A minibinder on a cyclic nucleotide-binding domain: a walk through the edits

The target is a cyclic nucleotide-binding domain-containing protein from Nitrospinota, and the binder is a 66-residue minibinder.

Target: MSNAGPLCIGASVGSPFNMGISFMTPDEVLWLKPLLKQTRVFSVLTDSELEDFLNEMGIYDFKAGEVIIKQGEEADLFFVVYKGEVKVTVKRMFFKTVEMSHLKPGEIFGEMALLTYHNRTATLCAVKDTTCFVLFKSSFQYLVEKNPLFKNHVKAVVREREEELKKI

Starting design: MPRKLKLSEVLRAFEELKAQGGTMEDFEEFAAFLRRSSELSRPQVEITIFFLRQMLKRHVRRRDAQ

Structure prediction before any mutation:
């Protein structure tokens, strides 16, 4: 692990270009489904509706030290950690880089990024070889538009999140 | 000097590819361009390409079925 200095290796390892993303296997779907049912966004979906989202998801292998998302980038990705570990860091105007947390298997990043039009507020870096399930915002939106009741639920979740932020 | 593309610009370029009747071969050229020219991290660019490819496949299938 080379995360002792700057939070994430700034220079990409010169790995051969590869297409390291694929669709989920049935066993991976079975693992992920109950976790998504526990989230605010996906909890109201029937099994059949949730399977539509699972079929749109991919699985990606990140190498140790690889930057997954850099703070300030536009990014339309939702992640669930399957294996490995992700470090979450934030650089603030008054502060140097601050390590906020680690994400472990079963933990989620970017649920609200599917719903809002914001740049990423944190940098995510793989601490070791890490596998994540991923969902693209446009794929999420496509399925939301096909389900008016879910669309209304999504709007309510956004509203509740915004109310929570006002209580700071 | 070529400017690096951010995600919103990538998505607009993709929508233009679709609107112009782009083929899957056209998409692979577009993907190669994105790998060289986007601001996205390597994982994010590959993930984006994966999802955009699936969206174009769906779009082309619908276009050909009509």
């Amino acid at each position: 692990m080379s995360n002792a200095g700057p939070l994430c290796i700034g220079a990409s390892v010169g790995s051969p270009f590869n297409m390291g993303i694929s669709f989920m296997t049935p066993d991976e779907v079975l693992w992920l489904k109950p976790l998504l049912k526990q989230t605010r966004v996906f909890s109201v979906l029937t099994d059949s509706e949730l399977e539509d989202f699972l079929n749109e998801m991919g699985i990606y292998d990140f190498k140790a030290g690889e930057v997954i998302i850099k703070q300030g980038e536009e990014a339309d990705l939702f992640f669930v950690v399957y294996k490995g570990e992700v470090k979450v860091t934030v650089k603030r105007m008054f502060f140097k880089t601050v390590e906020m947390s680690h994400l472990k298997p079963g933990e989620i990043f970017g649920e609200m990024a599917l719903l809002t039009y914001h740049n990423r507020t944190a940098t995510l870096c793989a601490v070791k070889d890490t596998t994540c399930f991923v969902l693209f915002k446009s794929s999420f939106q496509y399925l939301v538009e096909k389900n008016p009741l879910f669309k209304n639920h999504v709007k309510a979740v956004v509203r509740e999140r915004e109310e929570e932020l006002k209580k700071i | 000097m070529p400017r690096k593309l951010k995600l919103s610009e990538v998505l607009r370029a993709f929508e233009e590819l679709k609107a112009q009747g782009g083929t899957m071969e056209d998409f692979e050229e577009f993907a190669a361009f994105l790998r060289r020219s986007s601001e996205l991290s390597r994982p994010q660019v590959e993930i984006t390409i994966f999802f955009l490819r699936q969206m174009l496949k769906r779009h082309v299938r619908r276009r050909d079925a009509q």

Everything that follows, structures and effects alike, is computed: each effect rests on how a structure prediction model rates the interface, and nothing has been measured.

Trial 1. We begin with F50W + Q54R, both on the binder's helix 3. Phe50 packs against the target's Ile21, Ser22, Phe23 and Gly58, while Gln54 rests on Phe23 alone. The pair is predicted to be helpful, by a plain margin. Trp50 keeps all of the old contacts and adds the target's Met57. Arg54 keeps Phe23, and its side chain also hydrogen-bonds to the backbone of Asn55 and Glu56 and forms a salt bridge with Glu56. Elsewhere, the binder's Phe51 lets go of Met57. A larger aromatic surface and a charge opposite to Glu56 are plausible reasons, though this trial cannot separate them. Both edits are carried forward.

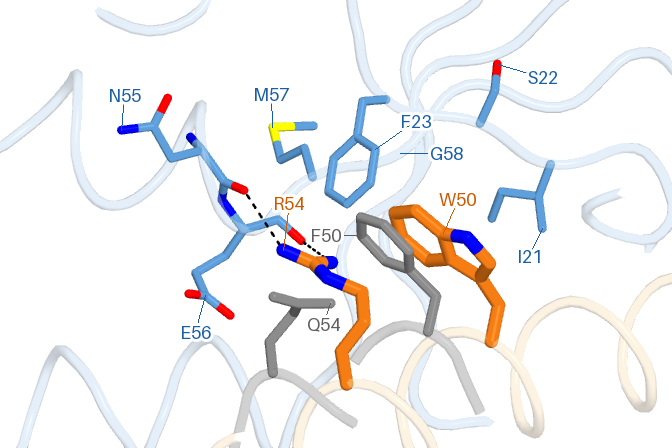
F50W and Q54R, with the old side chains in gray, the new ones in orange and the target's Ile21, Ser22, Phe23, Asn55, Glu56, Met57 and Gly58 in blue. Dashes in these pictures mark polar contacts in a single prediction; the description keeps to bonds found in a majority of the models.

Trial 2. The next edit is I47S, in the middle of helix 3. Ile47 sits among the target's Ile21, Tyr60, Phe62, Leu77 and Val134, a largely hydrophobic group. The edit comes out far behind in the prediction, and the model no longer places the binder with confidence, so there are no new contacts worth reading. Serine is small and polar, and it probably gives up too much hydrophobic contact here. Ile47 stays.

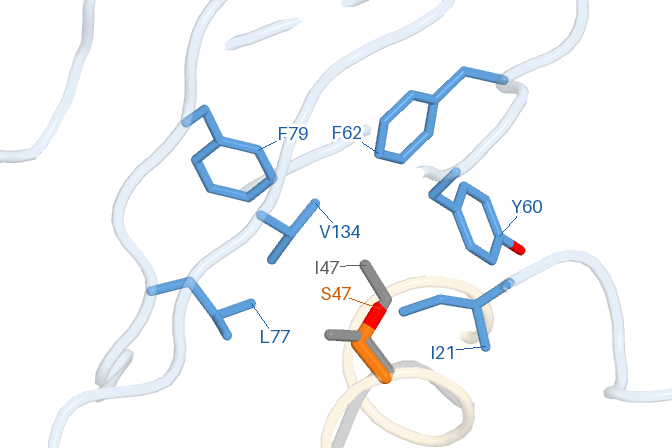
I47S laid onto the earlier design's pose, with the target's Ile21, Tyr60, Phe62, Leu77, Phe79 and Val134.

Trial 3. Now R42K + F51N. The binder's Arg42 has no steady contact with the target. Phe51 packs on the target's Val134, Leu135 and Phe136. Together the edits are computed to be unfavorable, by a plain margin. Lys42 still touches nothing steadily. Asn51 keeps Phe136 and hydrogen-bonds to Ser139, through both that residue's side chain and its backbone, but the binder also settles in a different pose. The likely cost is hydrophobic surface, which the new polar contacts do not seem to repay. The best design so far is unchanged.

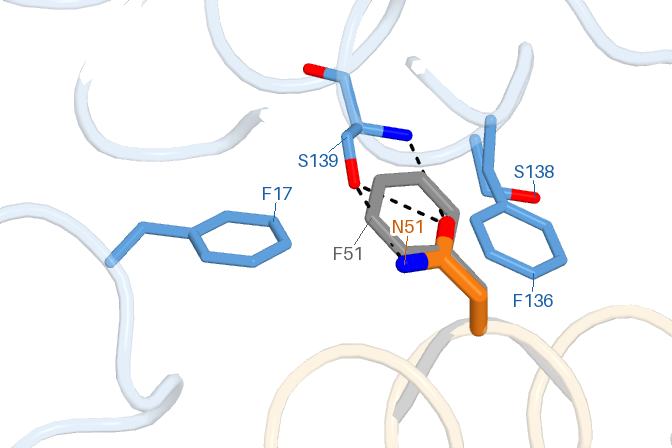
F51N in its new pose with the old binder laid onto it, beside the target's Phe17, Phe136, Ser138 and Ser139.

Trial 4. This one is L7K + R54H, which touches both ends of the interface. Leu7, on helix 1, packs on the target's Glu74, Ala75 and Asp76, and its backbone hydrogen-bonds to Glu74. Arg54 has the Phe23, Asn55 and Glu56 contacts from the first trial. The pair is predicted to be strongly harmful, and confidence in the binding pose is lost. Lysine's charge should suit the acidic Glu74 and Asp76, so simple charge matching does not explain the result. Nor can we say which edit does the damage. Both are dropped.

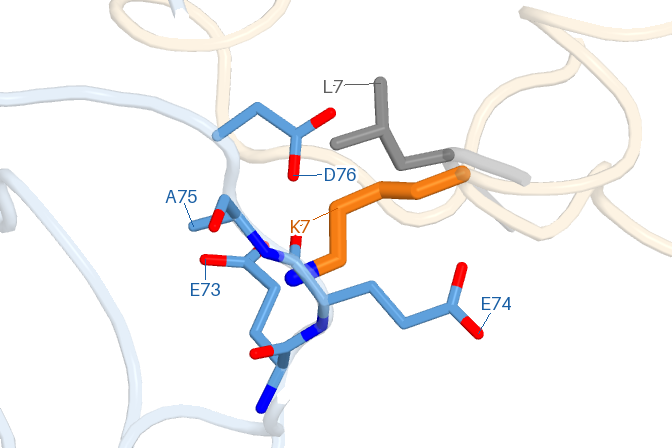
L7K laid onto the earlier design's pose, with the target's Glu73, Glu74, Ala75 and Asp76.

Trial 5. Back to position 47, this time with I47F. The isoleucine still touches the target's Ile21, Tyr60, Phe62, Leu77 and Val134, and phenylalanine would keep the site hydrophobic while making the side chain larger. The edit comes out far behind in the prediction, again without a trustworthy pose. Since the replacement is hydrophobic too, size or shape is the likelier problem. Ile47 remains in the best design so far.

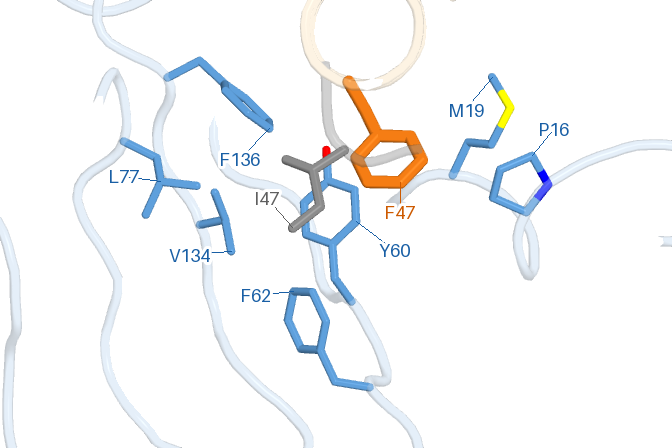
I47F, with the target's Pro16, Met19, Tyr60, Phe62, Leu77, Val134 and Phe136.

Trial 6. The edits are S8P + L11V, both on helix 1. Ser8 hydrogen-bonds to the target's Glu74 through its backbone and also through its side chain; Leu11 packs on Phe136. The combination is predicted to be harmful, by a plain margin. Pro8 still lies against Glu74 but makes neither hydrogen bond, and Val11 only grazes Asp76 and Phe136. Losses spread to neighbors: Leu7 gives up its backbone hydrogen bond to Glu74, Gln44 its contact with Leu77, and Met55 its contact with Phe136. Proline offers less hydrogen bonding than serine and valine is smaller than leucine, so either edit could contribute. Neither is kept.

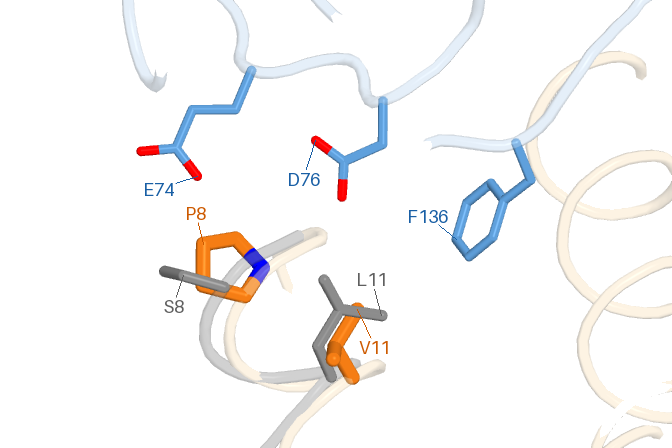
S8P and L11V, with the target's Glu74, Asp76 and Phe136.

Trial 7. A single edit, R62K, near the end of helix 3. Arg62 hydrogen-bonds to the target's Tyr142. The swap is predicted to be harmless, with no real change either way. Lys62 keeps the positive charge but merely brushes Tyr142, which suggests that this hydrogen bond contributes little to the prediction. With nothing gained, the best design so far keeps Arg62.

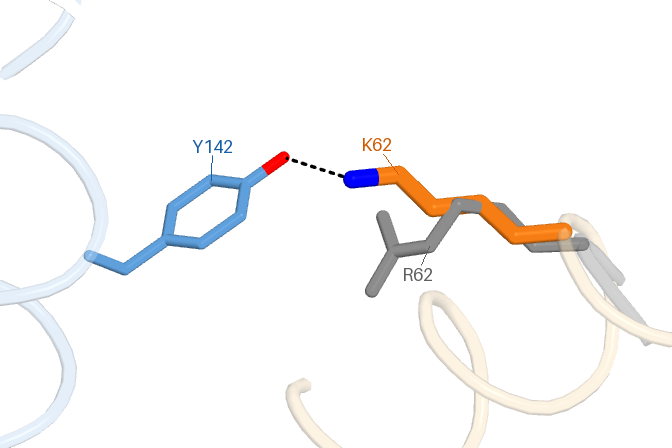
R62K, with the target's Tyr142.

Trial 8. Next is T48I, again on helix 3. Thr48 packs on the target's Phe136. The edit is computed to be favorable, by a plain margin. Ile48 holds on to Phe136 and reaches Leu77 as well, while the neighboring Gln44 picks up a hydrogen bond to Glu73. A larger, fully hydrophobic side chain probably suits these two target residues better. T48I joins F50W and Q54R in the best design so far.

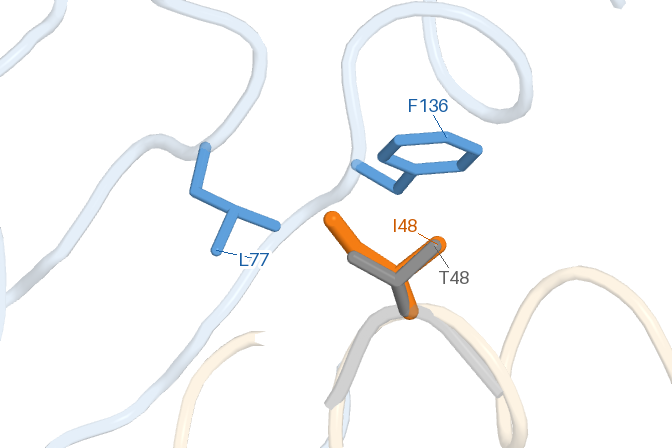
T48I, with the target's Leu77 and Phe136.

Trial 9. Consider M24E + L40R. Met24, on helix 2, has no steady contact with the target, and Leu40, in the loop before helix 3, only skims Glu73. The pair is predicted to be strongly harmful, and no reliable pose remains. An arginine near the acidic Glu73 looks reasonable on charge alone, so the contacts do not account for the result. The best design so far keeps Met24 and Leu40.

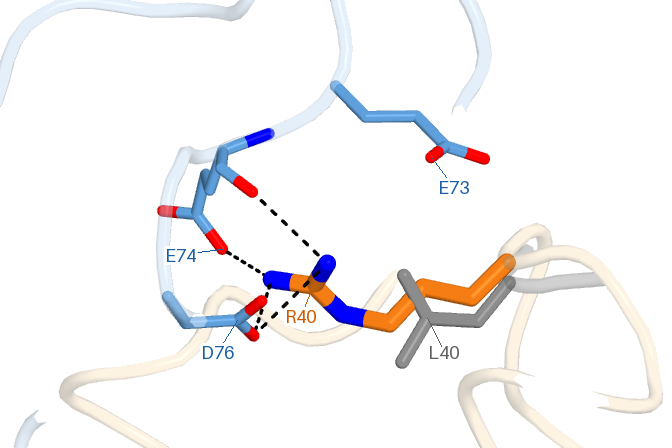
L40R, with the target's Glu73, Glu74 and Asp76.

Trial 10. The edits are R12E + Q44R. Arg12 makes no steady contact with the target; Gln44 packs on Ile69 and hydrogen-bonds to Glu73. The pair comes out plainly behind in the prediction. Glu12 still makes no steady contact. Arg44, though, forms salt bridges with Glu73 and Asp76, and its side chain hydrogen-bonds to the backbone of Glu74. Meanwhile Ile47 loses Val134. More polar contacts do not bring a better result here, perhaps because they come at the expense of hydrophobic packing. Both edits are set aside.

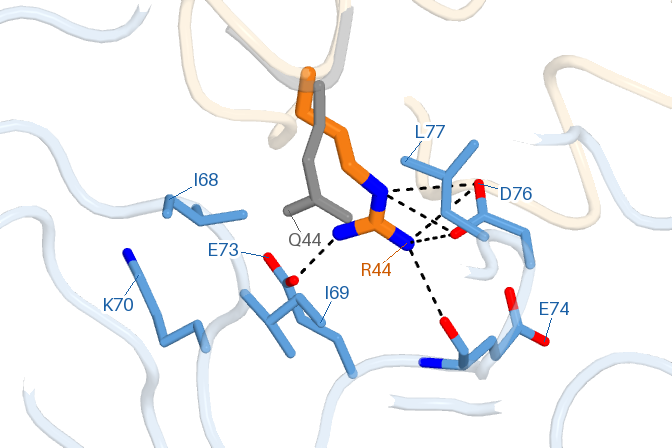
Q44R, with the target's Ile68, Ile69, Lys70, Glu73, Glu74, Asp76 and Leu77.

Trial 11. Now Q44L + I47L, two leucines on helix 3. Gln44 has the Ile69 and Glu73 contacts just described, and Ile47 touches Ile21, Tyr60, Phe62, Leu77 and Val134. Together they are computed to be strongly unfavorable. Leu44 packs on Glu73 and Leu77, losing Ile69, and Leu47 keeps everything except Phe62. Leu7, Leu40 and Ser41 gain contacts around Ala75 and Glu73, while Trp50 loses Ser22, Leu52 loses Phe136 and Arg62 loses Tyr142. Leucine is as hydrophobic as the site seems to want, so side-chain shape may matter, but the blame cannot be divided. Gln44 and Ile47 stay.

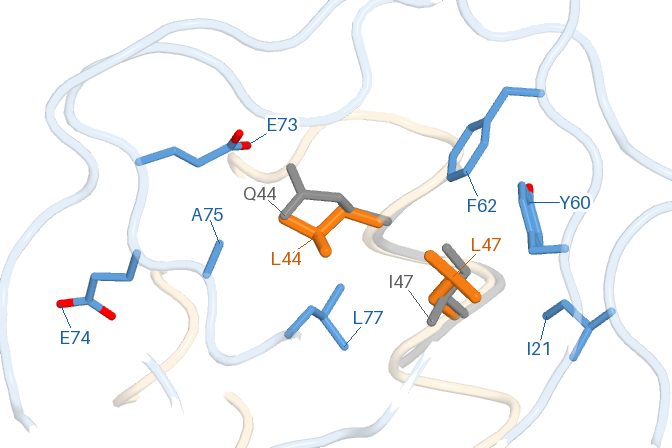
Q44L and I47L, with the target's Ile21, Tyr60, Phe62, Glu73, Glu74, Ala75 and Leu77.

Trial 12. One edit, S41E, in the loop before helix 3. Ser41 lies lightly against the target's Val67, Ile68 and Glu73. The edit is predicted to be strongly harmful. Glu41 packs on Val67 and Lys70, and its backbone hydrogen-bonds to Glu73, yet its negative charge now sits near that of Glu73. Gln44 gains a side-chain hydrogen bond to the backbone of Ile68, and Arg62 loses Tyr142. Repulsion between like charges is the likely reason. Ser41 is retained.

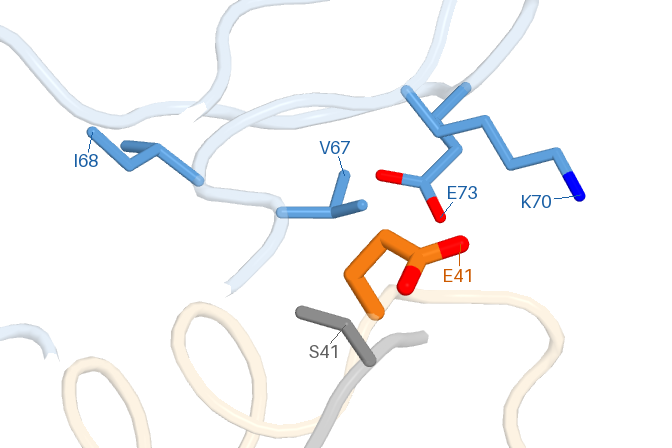
S41E, with the target's Val67, Ile68, Lys70 and Glu73.

Trial 13. The edits are K6F + L7F, at the start of the binding surface. Lys6 hardly meets the target's Glu74; Leu7 packs on Glu74 and Asp76 and hydrogen-bonds to Glu74 through its backbone. The pair comes out far behind in the prediction. Phe6 now packs on Glu74, and Phe7 reproduces leucine's contacts, but Ser8 loses both of its hydrogen bonds to Glu74 and Arg54 no longer packs on Glu56. Two bulky aromatic side chains may disturb their surroundings, though which one matters more is unknown. Lys6 and Leu7 return.

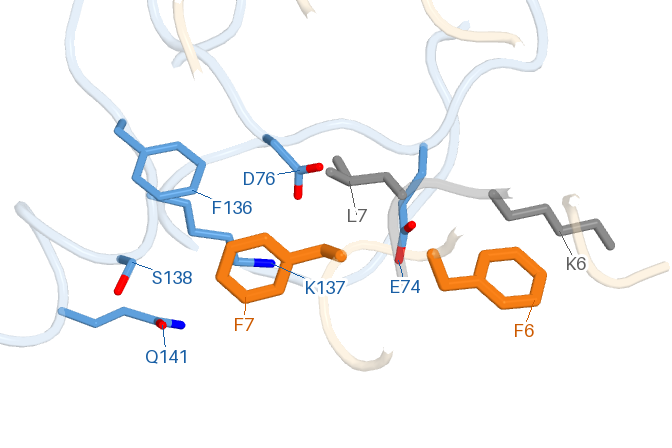
K6F and L7F, with the target's Glu74, Asp76, Phe136, Lys137, Ser138 and Gln141.

Trial 14. Helix 2 again, with M24E + E28K. Neither Met24 nor Glu28 has a steady contact with the target. The pair is predicted to be harmless, with essentially no change. Glu24 and Lys28 make no steady contact either, which fits the result. It also casts light on Trial 9: M24E is tolerated here in the same background, so L40R is the likelier culprit there, unless E28K compensates. The best design so far is not altered.

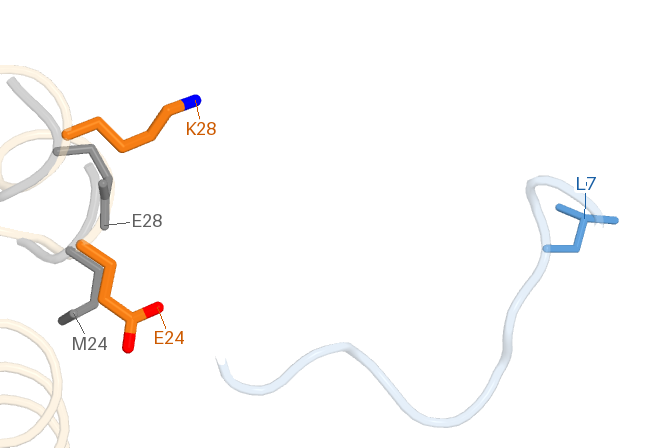
M24E and E28K, with the target's Leu7.

Trial 15. The edits are V10Q + Q44I. Val10, on helix 1, has no steady contact with the target, and Gln44 still packs on Ile69 and hydrogen-bonds to Glu73. The pair comes out ahead in the prediction, by a plain margin. Gln10 remains without steady contact. Ile44 gives up the hydrogen bond but packs on Phe62, Ile68, Ile69, Leu77 and Phe79. Around it, Lys6 gains Glu74, Leu7 gains Ala75 and Leu40 gains Glu73, while Met55 loses Phe136. Ile44's hydrophobic packing is the likelier source of the gain, though V10Q was not tested alone. Both edits enter the best design so far.

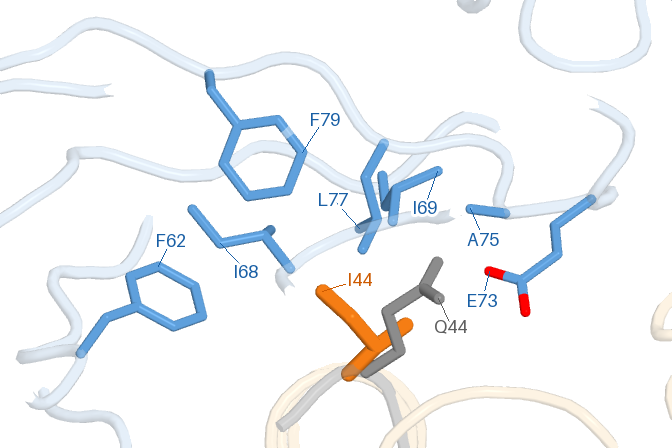
Q44I, with the target's Phe62, Ile68, Ile69, Glu73, Ala75, Leu77 and Phe79.

Trial 16. Now R54Q + R62E, both on helix 3. Arg54 packs on Phe23 and Glu56, hydrogen-bonds to the backbone of Asn55 and Glu56, and forms a salt bridge with Glu56; Arg62 hydrogen-bonds to Tyr142. The pair is predicted to be harmless, with about the same standing as before. Gln54 keeps only Phe23, whereas Glu62 still hydrogen-bonds to Tyr142. Ile48 regains Leu77, and Arg58 adds a hydrogen bond to Tyr142. These small gains may offset the lost salt bridge, or that bridge may count for little. Arg54 and Arg62 stay in place.

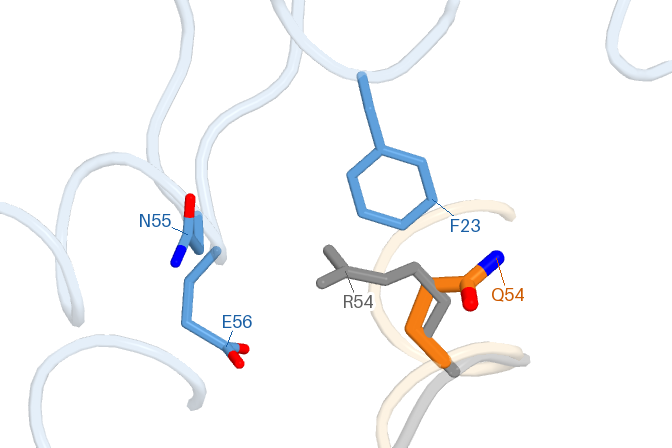
R54Q, with the target's Phe23, Asn55 and Glu56.

Trial 17. The edits are L7V + L52T. Leu7 packs on the target's Glu74, Ala75 and Asp76, with its backbone hydrogen bond to Glu74, and Leu52 packs on Phe136. Together they are computed to be unfavorable, by a plain margin. Val7 keeps Glu74 and Ala75 but loses Asp76 and the backbone hydrogen bond; Thr52 barely meets Phe136. Both replacements are smaller, and threonine is more polar, so reduced packing is a fair inference. Neither edit is adopted.

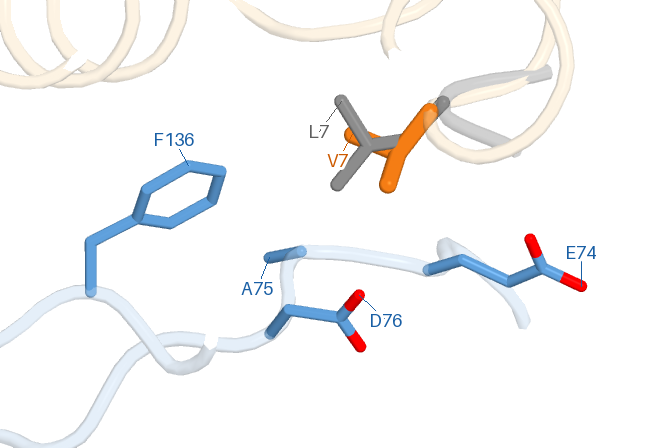
L7V, with the target's Glu74, Ala75, Asp76 and Phe136.

That leaves the design from Trial 15 as the overall best. It carries F50W, Q54R, T48I, V10Q and Q44I, and is predicted to be far better than the start.

Final design: MPRKLKLSEQLRAFEELKAQGGTMEDFEEFAAFLRRSSELSRPIVEIIIWFLRRMLKRHVRRRDAQ

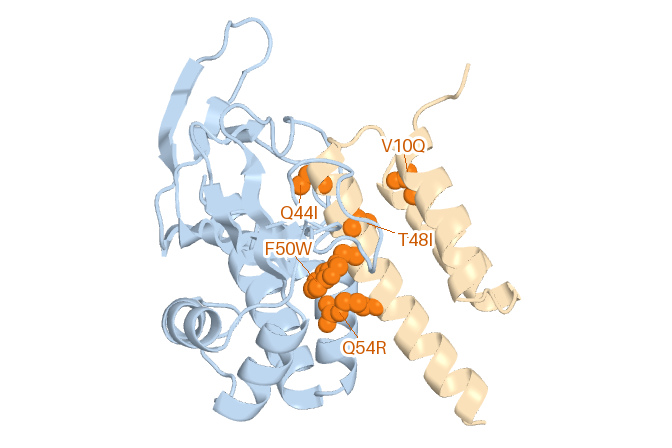
The whole final complex, with the target in pale blue, the binder in pale orange, and the side chains that differ from the start as orange spheres.

So what does this target want from a binder? The predictions favor a hydrophobic stripe along helix 3. Position 47 is the most exacting: isoleucine is favored, serine and phenylalanine each fail alone, and leucine fails alongside Q44L. Position 48 favors isoleucine over threonine, against the target's Leu77 and Phe136. Position 44 appears to favor isoleucine, facing Phe62, Ile68, Ile69, Leu77 and Phe79; arginine and leucine both sit in losing pairs there. Phe51 seems worth keeping for Val134, Leu135 and Phe136, and Trp50 belongs to a winning pair beside Ile21, Phe23 and Met57.

At the acidic edge around Glu73, Glu74 and Asp76, the predictions favor leucine at position 7, a small neutral serine at 41 and, less certainly, serine at 8 and leucine at 40. A negative charge at 41 is best avoided. Added positive charge is no safe remedy either, since lysine at 7 and arginine at 40 or 44 all appear in losing pairs.

Some positions look forgiving. Arginine, lysine and, in a pair, glutamate all serve at 62, and glutamine can replace Arg54 in that same pair without a predicted loss. For this target, then, the predictions favor well-shaped hydrophobic packing first, with polar contacts at the rim as a secondary concern.